# Shaping a minibinder for a PTS EIIA domain from Dielma fastidiosa

One phenylalanine, the next-to-last residue of the target chain, stands out at this site: it sits on a loop, and the starting binder surrounds it with side chains. The target is a PTS EIIA type-4 domain-containing protein from Dielma fastidiosa, and the sequence may cover just one domain of it. All structures and binding effects described here are computed, not measured.

Target sequence: MQGVLLASHGKMAKGIAHSITMFFGDDIKQFDYECFMPEDNIKEFQKRIIDKVNNLDTGDGVIILLDIFGGTPAQALIPCINGKNLILSGMNFPMTIQALTSRQEHIVSKEELISCGKTAIQSYEPNDEKEPEDSFFG

Starting 82-residue minibinder: SLSEAELQEEVVKIRRAIEAMQEAYGELRLVDIDVEVRGGELVLIYRYRGKELRVKVRNASEALQQLAIALMRLRRALAAAQ

That phenylalanine is the target's Phe137, which shares the acidic tail with Phe136. The site also includes the target's helical Phe23 and Phe24, a helical face from Pro94 to Glu105, and a patch around Thr119 and Gln122. Every replacement is in the binder, and each mutant is built from, and compared with, the best design so far.

## Arginine 58 to glutamine

The calculation leaves affinity about unchanged. Arg58, in a binder loop, hydrogen-bonds to the target's Thr119 backbone and Gln122. The shorter glutamine only grazes Gln122, and the binder's Glu62 also loses its bond to that residue. These polar contacts seem to be worth little here. Arginine stays.

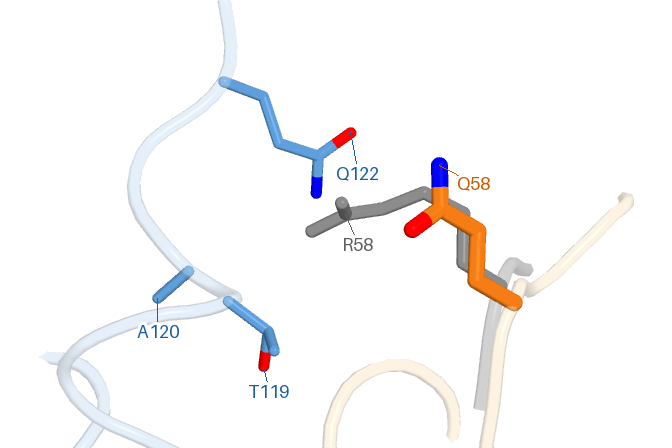
Arginine 58 to glutamine beside the target's Thr119, Ala120 and Gln122, with the old side chain gray, the new one orange and target residues blue. Throughout, dashed lines are the polar contacts of just the one model drawn; the text follows the consensus of the predictions, so the two can differ.

## Leucine 53 to arginine

Predicted affinity stays much the same. On strand 3, either side chain lies against the target's Phe136, arginine presumably using its long aliphatic stem. Elsewhere, the binder's Arg73 loses its salt bridge to the target's Asp134, and Ala77 leaves the target's Gly138. The mutant is not kept.

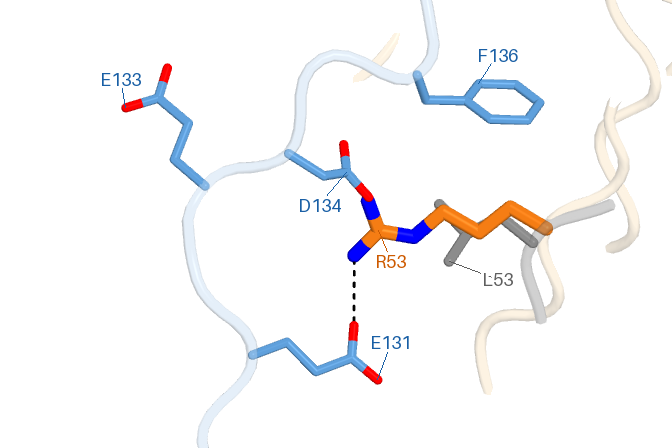
Leucine 53 to arginine, with the target's Glu131, Glu133, Asp134 and Phe136.

## Alanine 20 to tyrosine, leucine 53 to arginine, leucine 64 to arginine, arginine 73 to glutamine

This combination is expected to enhance affinity. On helix 1, Tyr20 covers the target's Gln104 and Glu105, where alanine reached only Glu105. On helix 3, Leu64 merely brushed the target, whereas Arg64 forms a salt bridge with Glu105. Further along, Gln73 keeps contact with the target's Phe137 but gives up the Asp134 salt bridge, while Arg53 stays on Phe136.

Since Arg53 alone made little difference, the new contacts around Glu105 are a plausible source of the gain, though no single replacement can claim it. All four carry forward.

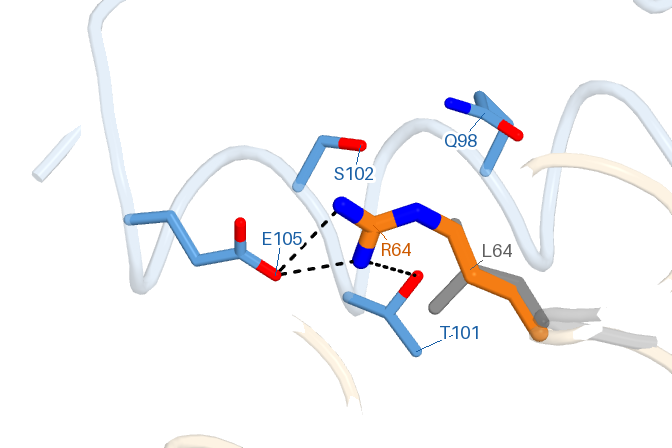
Leucine 64 to arginine, with the target's Gln98, Thr101, Ser102 and Glu105.

## Valine 31 to isoleucine, glutamate 62 to leucine, leucine 71 to phenylalanine, arginine 75 to lysine

A much weaker binder is expected, and the set is dropped. Loop residue 31 still meets the target's Phe137. On helix 3, Leu62 touches the target's Gln122 without glutamate's hydrogen bond, Phe71 reaches the target's Phe23 as well as Phe24, and Lys75 bonds to the backbone of Phe23 instead of Phe24. The binder's Arg58 also lets go of the target's Thr119. The added bulk may shift the helix, but the contacts identify no single cause.

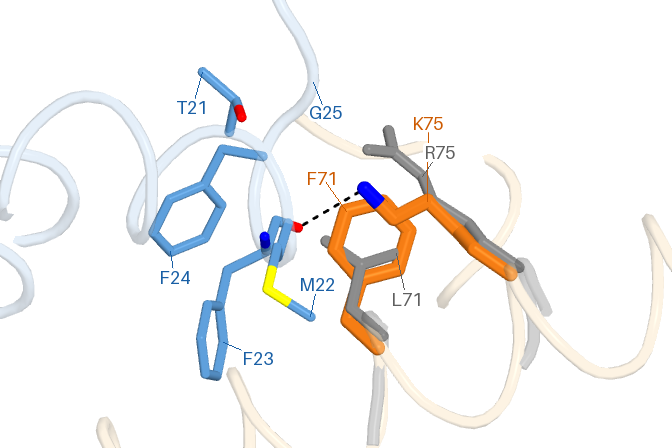
Arginine 75 to lysine and leucine 71 to phenylalanine, with the target's Thr21 through Gly25, including Phe23 and Phe24.

## Alanine 60 to glutamate

The calculation favors this replacement. Ala60, on helix 3, has no consistent target contact, and glutamate puts a negative charge near the target's Glu105 and Glu112, which would ordinarily be repulsive. Its own contacts therefore do not explain the result. The binder's Arg64 does gain packing against the target's Thr101, so Glu60 may help position that arginine, one helical turn away. This mutant becomes the best design so far.

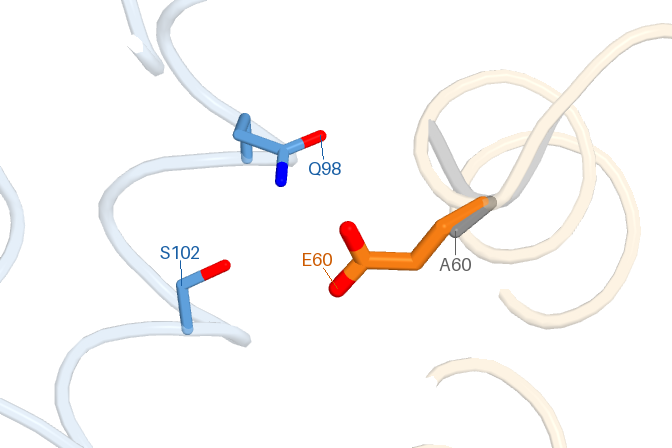
Alanine 60 to glutamate, with the target's Gln98 and Ser102.

## Alanine 17 to tyrosine, arginine 49 to tyrosine, arginine 53 to tyrosine, leucine 74 to alanine

These replacements are expected to reduce affinity sharply, and none is retained. The mutant cannot be placed reliably on the target, so only the old contacts can be read. Ala17 on helix 1 skims the target's Glu105, and loop residue Arg49 has no regular partner. Arg53, at this stage, pairs with the target's Glu131 and Asp134, which tyrosine cannot do by charge. Leu74 on helix 3 rests on the target's Phe137, and alanine offers far less surface. Either loss could contribute.

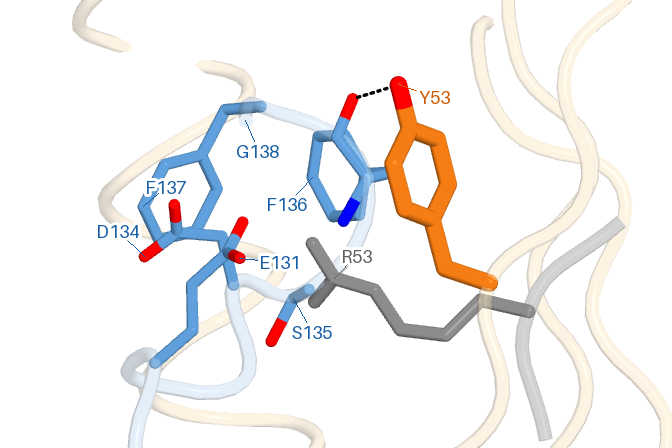
Arginine 53 to tyrosine, with the target's Glu131 and Asp134 through Gly138.

## Leucine 74 to isoleucine

No real change in affinity is expected. Both isomers sit against the target's Phe137, and the binder's Tyr46 now touches that ring too. The position appears to accept either branching pattern at this size. Leucine remains.

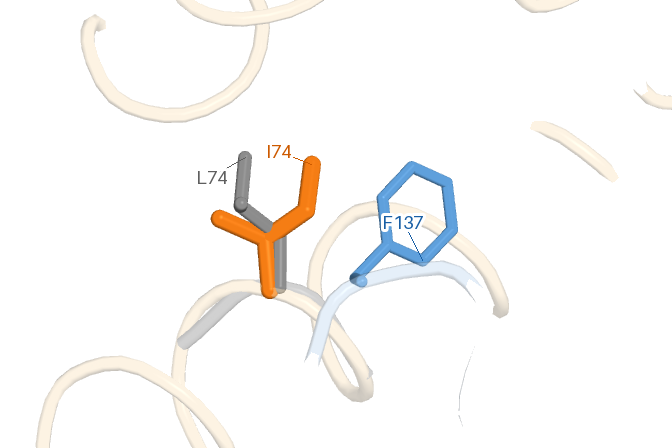
Leucine 74 to isoleucine, next to the target's Phe137.

## Glutamate 52 to arginine, glutamate 62 to tryptophan, glutamine 65 to methionine, arginine 75 to tyrosine

The mutant is disfavored by the calculation and set aside. Position 52, on strand 3, hardly meets the target either way. On helix 3, Met65 adds the target's Ala120 to the existing Pro94 contact. Trp62 trades a hydrogen bond to the target's Gln122 for packing and bonds to the Thr119 backbone, which the binder's Arg58 releases. Tyr75 loses arginine's bond to the target's Phe24 backbone. The extra nonpolar contact may not repay the disturbed polar ones.

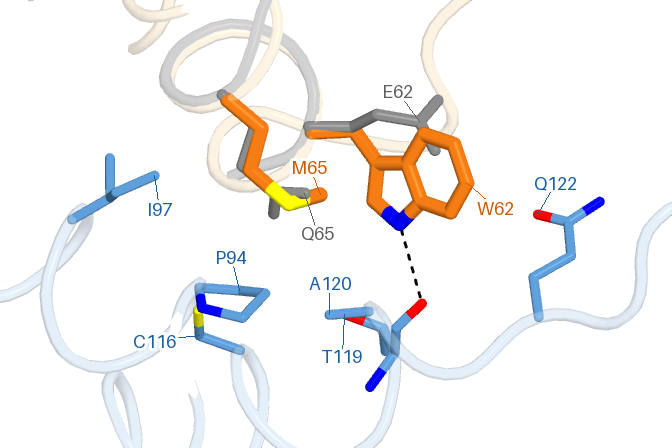
Glutamine 65 to methionine and glutamate 62 to tryptophan, with the target's Pro94, Ile97, Cys116, Thr119, Ala120 and Gln122.

## Alanine 24 to glutamate, leucine 71 to isoleucine

This pair is expected to make a stronger binder, and both carry forward. On helix 1, Glu24 is long enough to lie against the target's Gln104, which alanine scarcely reached. Ile71 keeps leucine's contact with the target's Phe24. Within the binder, Tyr46 gains the target's Phe137 while Ala77 loses it, and Arg75 gives up its backbone hydrogen bond. Better coverage of Gln104 or a closer fit at Phe24 could be responsible.

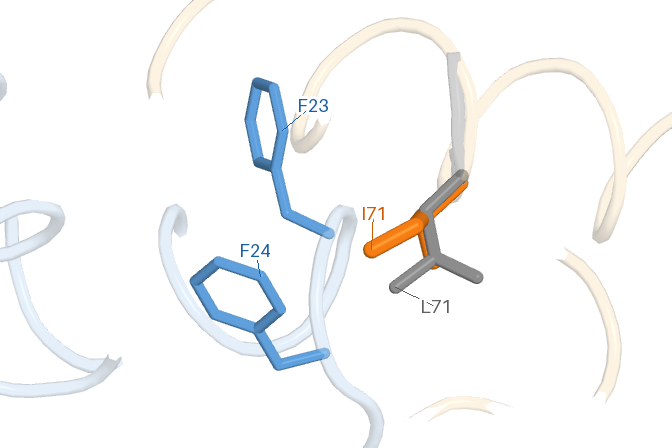
Leucine 71 to isoleucine, with the target's Phe23 and Phe24.

## Tyrosine 20 to phenylalanine, arginine 49 to leucine, arginine 64 to glutamate, arginine 75 to proline

The calculation strongly disfavors this set and finds no trustworthy binding mode, so it is discarded. By now Arg64 hydrogen-bonds to the target's Thr101 and Ser102 besides pairing with Glu105, and glutamate would turn that attraction into repulsion. Arg49 and Arg75 contact the target only lightly, but proline could distort helix 3. Phe20 removes the hydroxyl from the ring beside the target's Gln104. These effects cannot be separated.

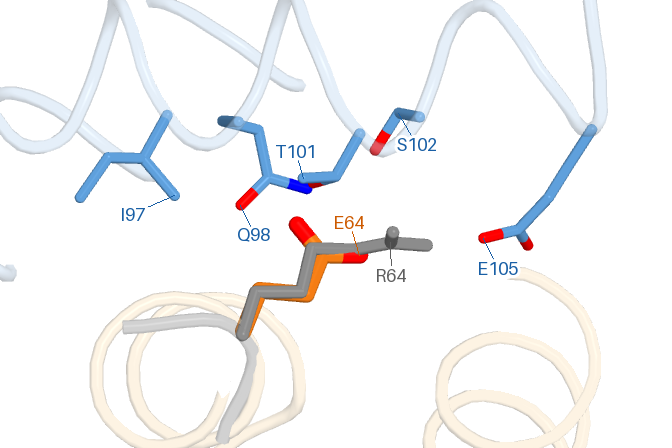
Arginine 64 to glutamate, laid onto the earlier design's pose, with the target's Ile97, Gln98, Thr101, Ser102 and Glu105.

## Glutamate 24 to alanine, tyrosine 46 to phenylalanine, arginine 53 to leucine, arginine 64 to serine

Predicted affinity falls steeply, with no dependable pose, and the mutant is dropped. Phe46 on strand 2 and Leu53 could in principle still cover the target's tail phenylalanines. Ala24 and Ser64, however, look too short to preserve the contacts with the target's Gln104 and with Thr101, Ser102 and Glu105, making that face the likelier problem.

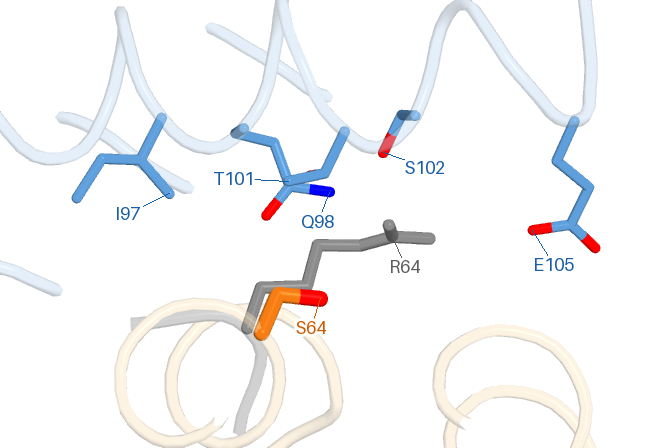
Arginine 64 to serine, with the target's Ile97, Gln98, Thr101, Ser102 and Glu105.

## Tyrosine 20 to alanine, arginine 53 to leucine, arginine 64 to threonine, isoleucine 71 to leucine

This mutant is expected to be a far weaker binder and is not kept. Leu53 and Leu71 retain the target's Phe136 and Phe24, respectively. Thr64 hydrogen-bonds to the target's Gln98 but loses arginine's whole network. Ala20 no longer reaches the target's Gln104, and the binder's Tyr25 loses a hydrogen bond there. New contacts elsewhere apparently cannot compensate for uncovering this face.

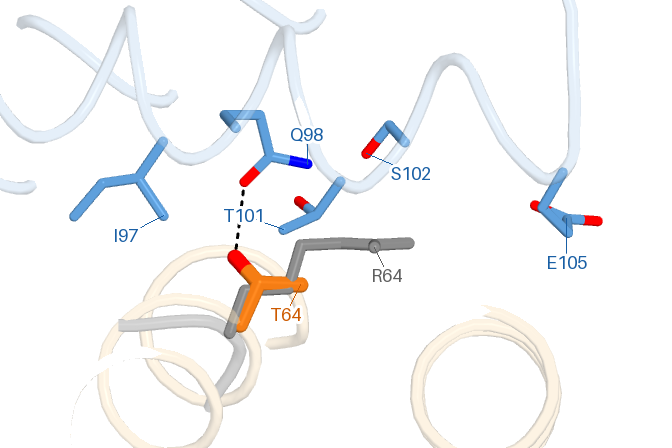
Arginine 64 to threonine, with the target's Ile97, Gln98, Thr101, Ser102 and Glu105.

## Glutamate 24 to alanine, arginine 64 to serine

Together these are expected to reduce affinity greatly, so neither stays. Ala24 falls back from the target's Gln104, and Ser64 only skims Ile97 and Thr101, without the hydrogen bonds or salt bridge. A large loss thus needs no replacement at the tail. Because earlier leading designs had Ala24, removing Arg64 is probably the greater cost, although it is not tested alone.

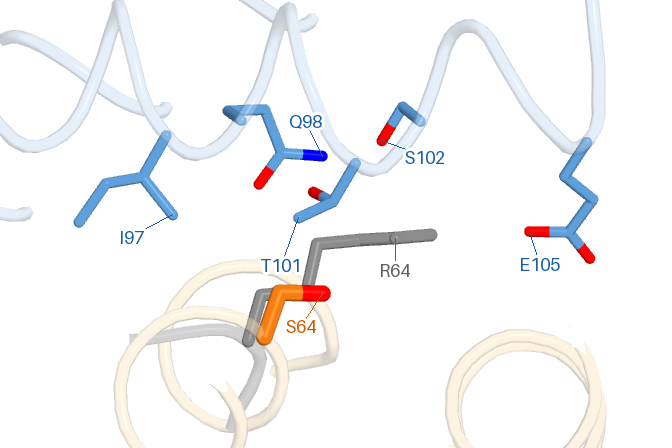
Arginine 64 to serine, shown among the target's Ile97, Gln98, Thr101, Ser102 and Glu105.

## Glutamate 24 to tyrosine, alanine 68 to isoleucine

The pair is heavily disfavored by the calculation and left behind. Tyr24 still meets the target's Gln104. Ala68, on helix 3, nestles against the target's Phe24 and Ile97, whereas isoleucine leaves Ile97 and adds Phe23 and Thr101. Meanwhile the binder's Tyr20 and Met21 lose the target's Gln104 and Thr101, respectively. Either larger side chain may be pushing helix 1 away.

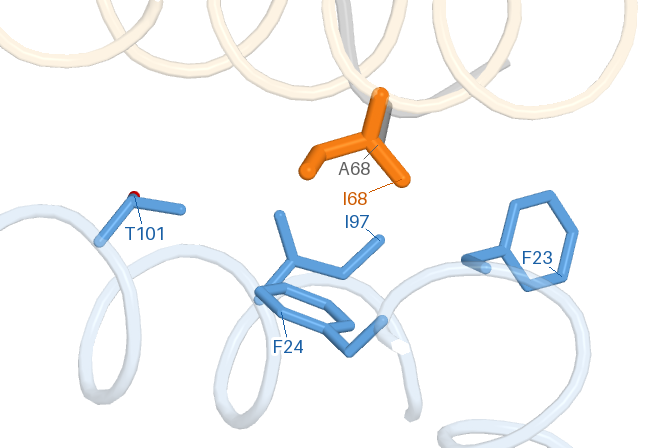
Alanine 68 to isoleucine, with the target's Phe23, Phe24, Ile97 and Thr101.

## Tyrosine 20 to alanine, glutamine 22 to alanine, tyrosine 46 to phenylalanine, arginine 64 to lysine

A weaker binder is expected, and the best design so far stands. Ala20 loses the target's Gln104, Phe46 keeps Phe136 but loses Phe137, and position 22 on helix 1 stays clear of the target. Lys64 preserves the Glu105 salt bridge and Ser102 hydrogen bond, though not the bonds to Thr101. That partial mimicry may be why the predicted loss is milder than in mutants carrying serine or threonine here.

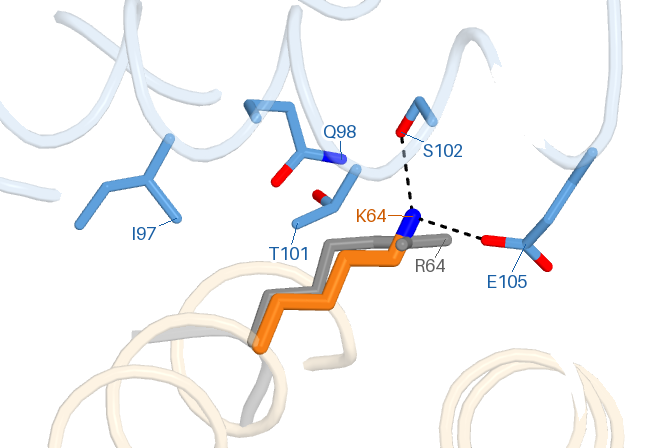
Arginine 64 to lysine, with the target's Ile97, Gln98, Thr101, Ser102 and Glu105.

## Alanine 68 to asparagine

This one replacement is expected to reduce affinity substantially. Asn68 hydrogen-bonds to the target's Thr101 and keeps Ile97, but loses Phe24. The binder's Tyr20 gains backbone hydrogen bonds, while Arg58 loses its bonds to the target's Thr119 and Gln122, suggesting that the binder shifts. Taken with the isoleucine mutant, this points to a tight, nonpolar spot with little spare room. Alanine stays.

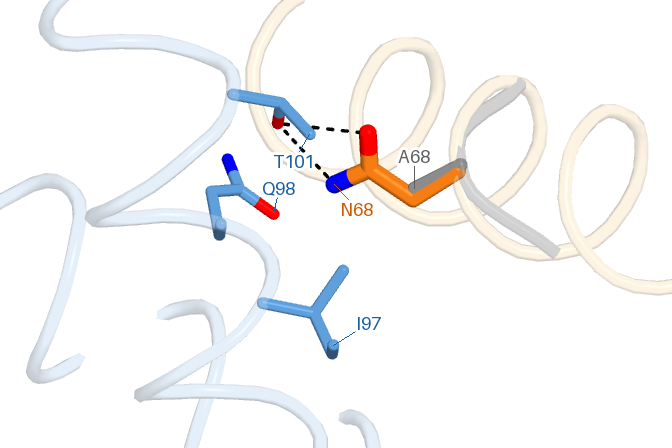
Alanine 68 to asparagine, with the old binder laid onto the new pose beside the target's Ile97, Gln98 and Thr101.

## Valine 31 to methionine, arginine 58 to lysine, leucine 74 to alanine, arginine 75 to alanine

The calculation predicts a much weaker binder, and the set is dropped. Lys58 holds the target's Gln122 but not Thr119, and Ala75 loses only glancing contacts. Met31 reaches both tail phenylalanines, but Ala74 no longer meets the target's Phe137. The binder's Ala70 also loses Phe137, while Tyr48 and Lys51 lose their packing on the target's Phe136. A loosened pocket around the tail is a reasonable explanation.

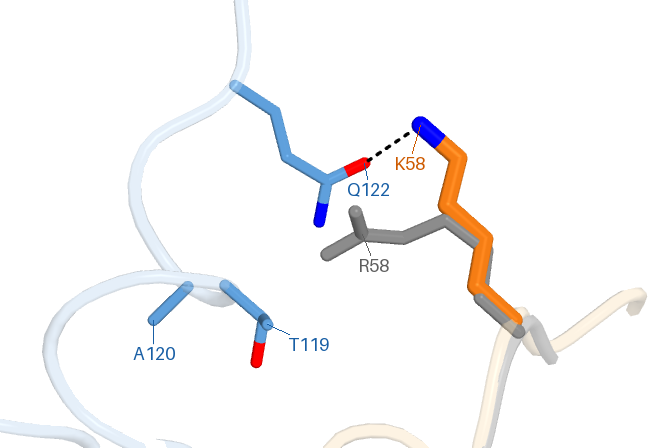
Arginine 58 to lysine, with the target's Thr119, Ala120 and Gln122.

## Arginine 16 to tyrosine, tyrosine 20 to phenylalanine, valine 31 to methionine, arginine 75 to glutamine

This mutant is strongly disfavored, has no reliable modelled pose and is not kept. Arg16 on helix 1 and Arg75 only brush the target, although replacing them removes positive charge near an acidic partner. Phe20 lacks tyrosine's hydroxyl, and Met31 might crowd the target's Phe137. The old contacts do not settle the cause.

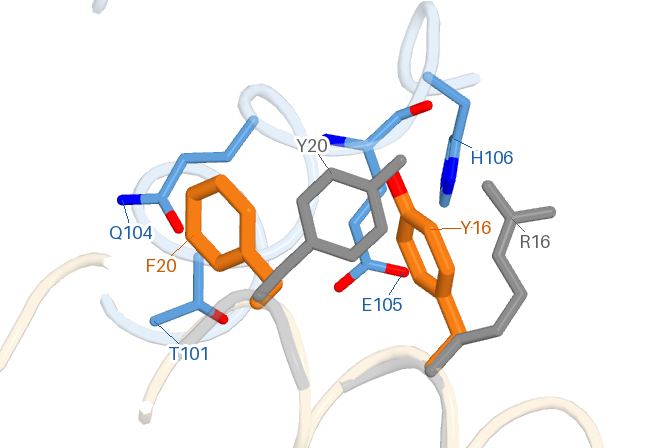
Tyrosine 20 to phenylalanine and arginine 16 to tyrosine, laid onto the earlier design's pose, with the target's Thr101, Gln104, Glu105 and His106.

## What the predictions favor at this site

The best design overall is the mutant that introduced Glu24 and Ile71, which also carries Tyr20, Arg53, Glu60, Arg64 and Gln73. Its interface is confidently modelled, and it is expected to be a much stronger binder than the starting design.

Final sequence: SLSEAELQEEVVKIRRAIEYMQEEYGELRLVDIDVEVRGGELVLIYRYRGKERRVKVRNESEARQQLAIAIMQLRRALAAAQ

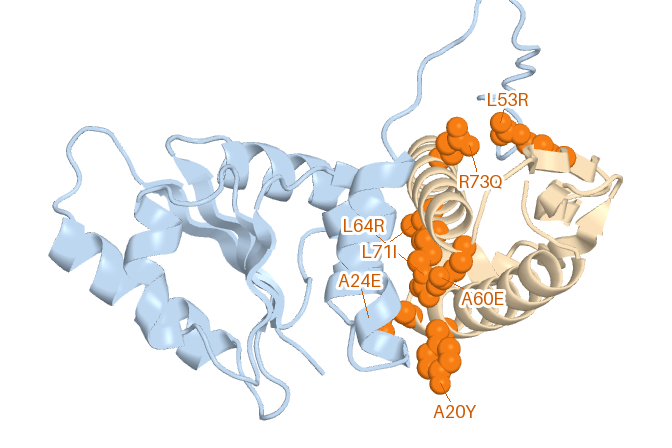
The final complex, with the target pale blue, the binder pale orange and side chains that differ from the start as orange spheres.

On the target's helical face, the predictions favor a long, positive side chain at binder position 64, with arginine linking Thr101, Ser102 and Glu105. Every mutant replacing that arginine is disfavored, though all carry other changes. The binder's Tyr20, Glu24 and Tyr25 cover the target's Gln104, and Glu60 is favored despite nearby acids.

The target's Phe24 appears to suit compact nonpolar partners, the binder's Ala68 and Ile71. Its Phe136 and Phe137 are best served by an aromatic and aliphatic pocket built from the binder's Val31, Tyr46, Tyr48, Ala70 and Leu74, with Lys51 and Arg53 alongside. Isoleucine is tolerated at 74, as is leucine at 53 or glutamine at 58 in the starting design.

The calculations argue against a short or acidic residue at 64 and a larger or polar one at 68. With less certainty, since these changes came in combination, they also discourage alanine at 74, enlarging Val31 and replacing Tyr20.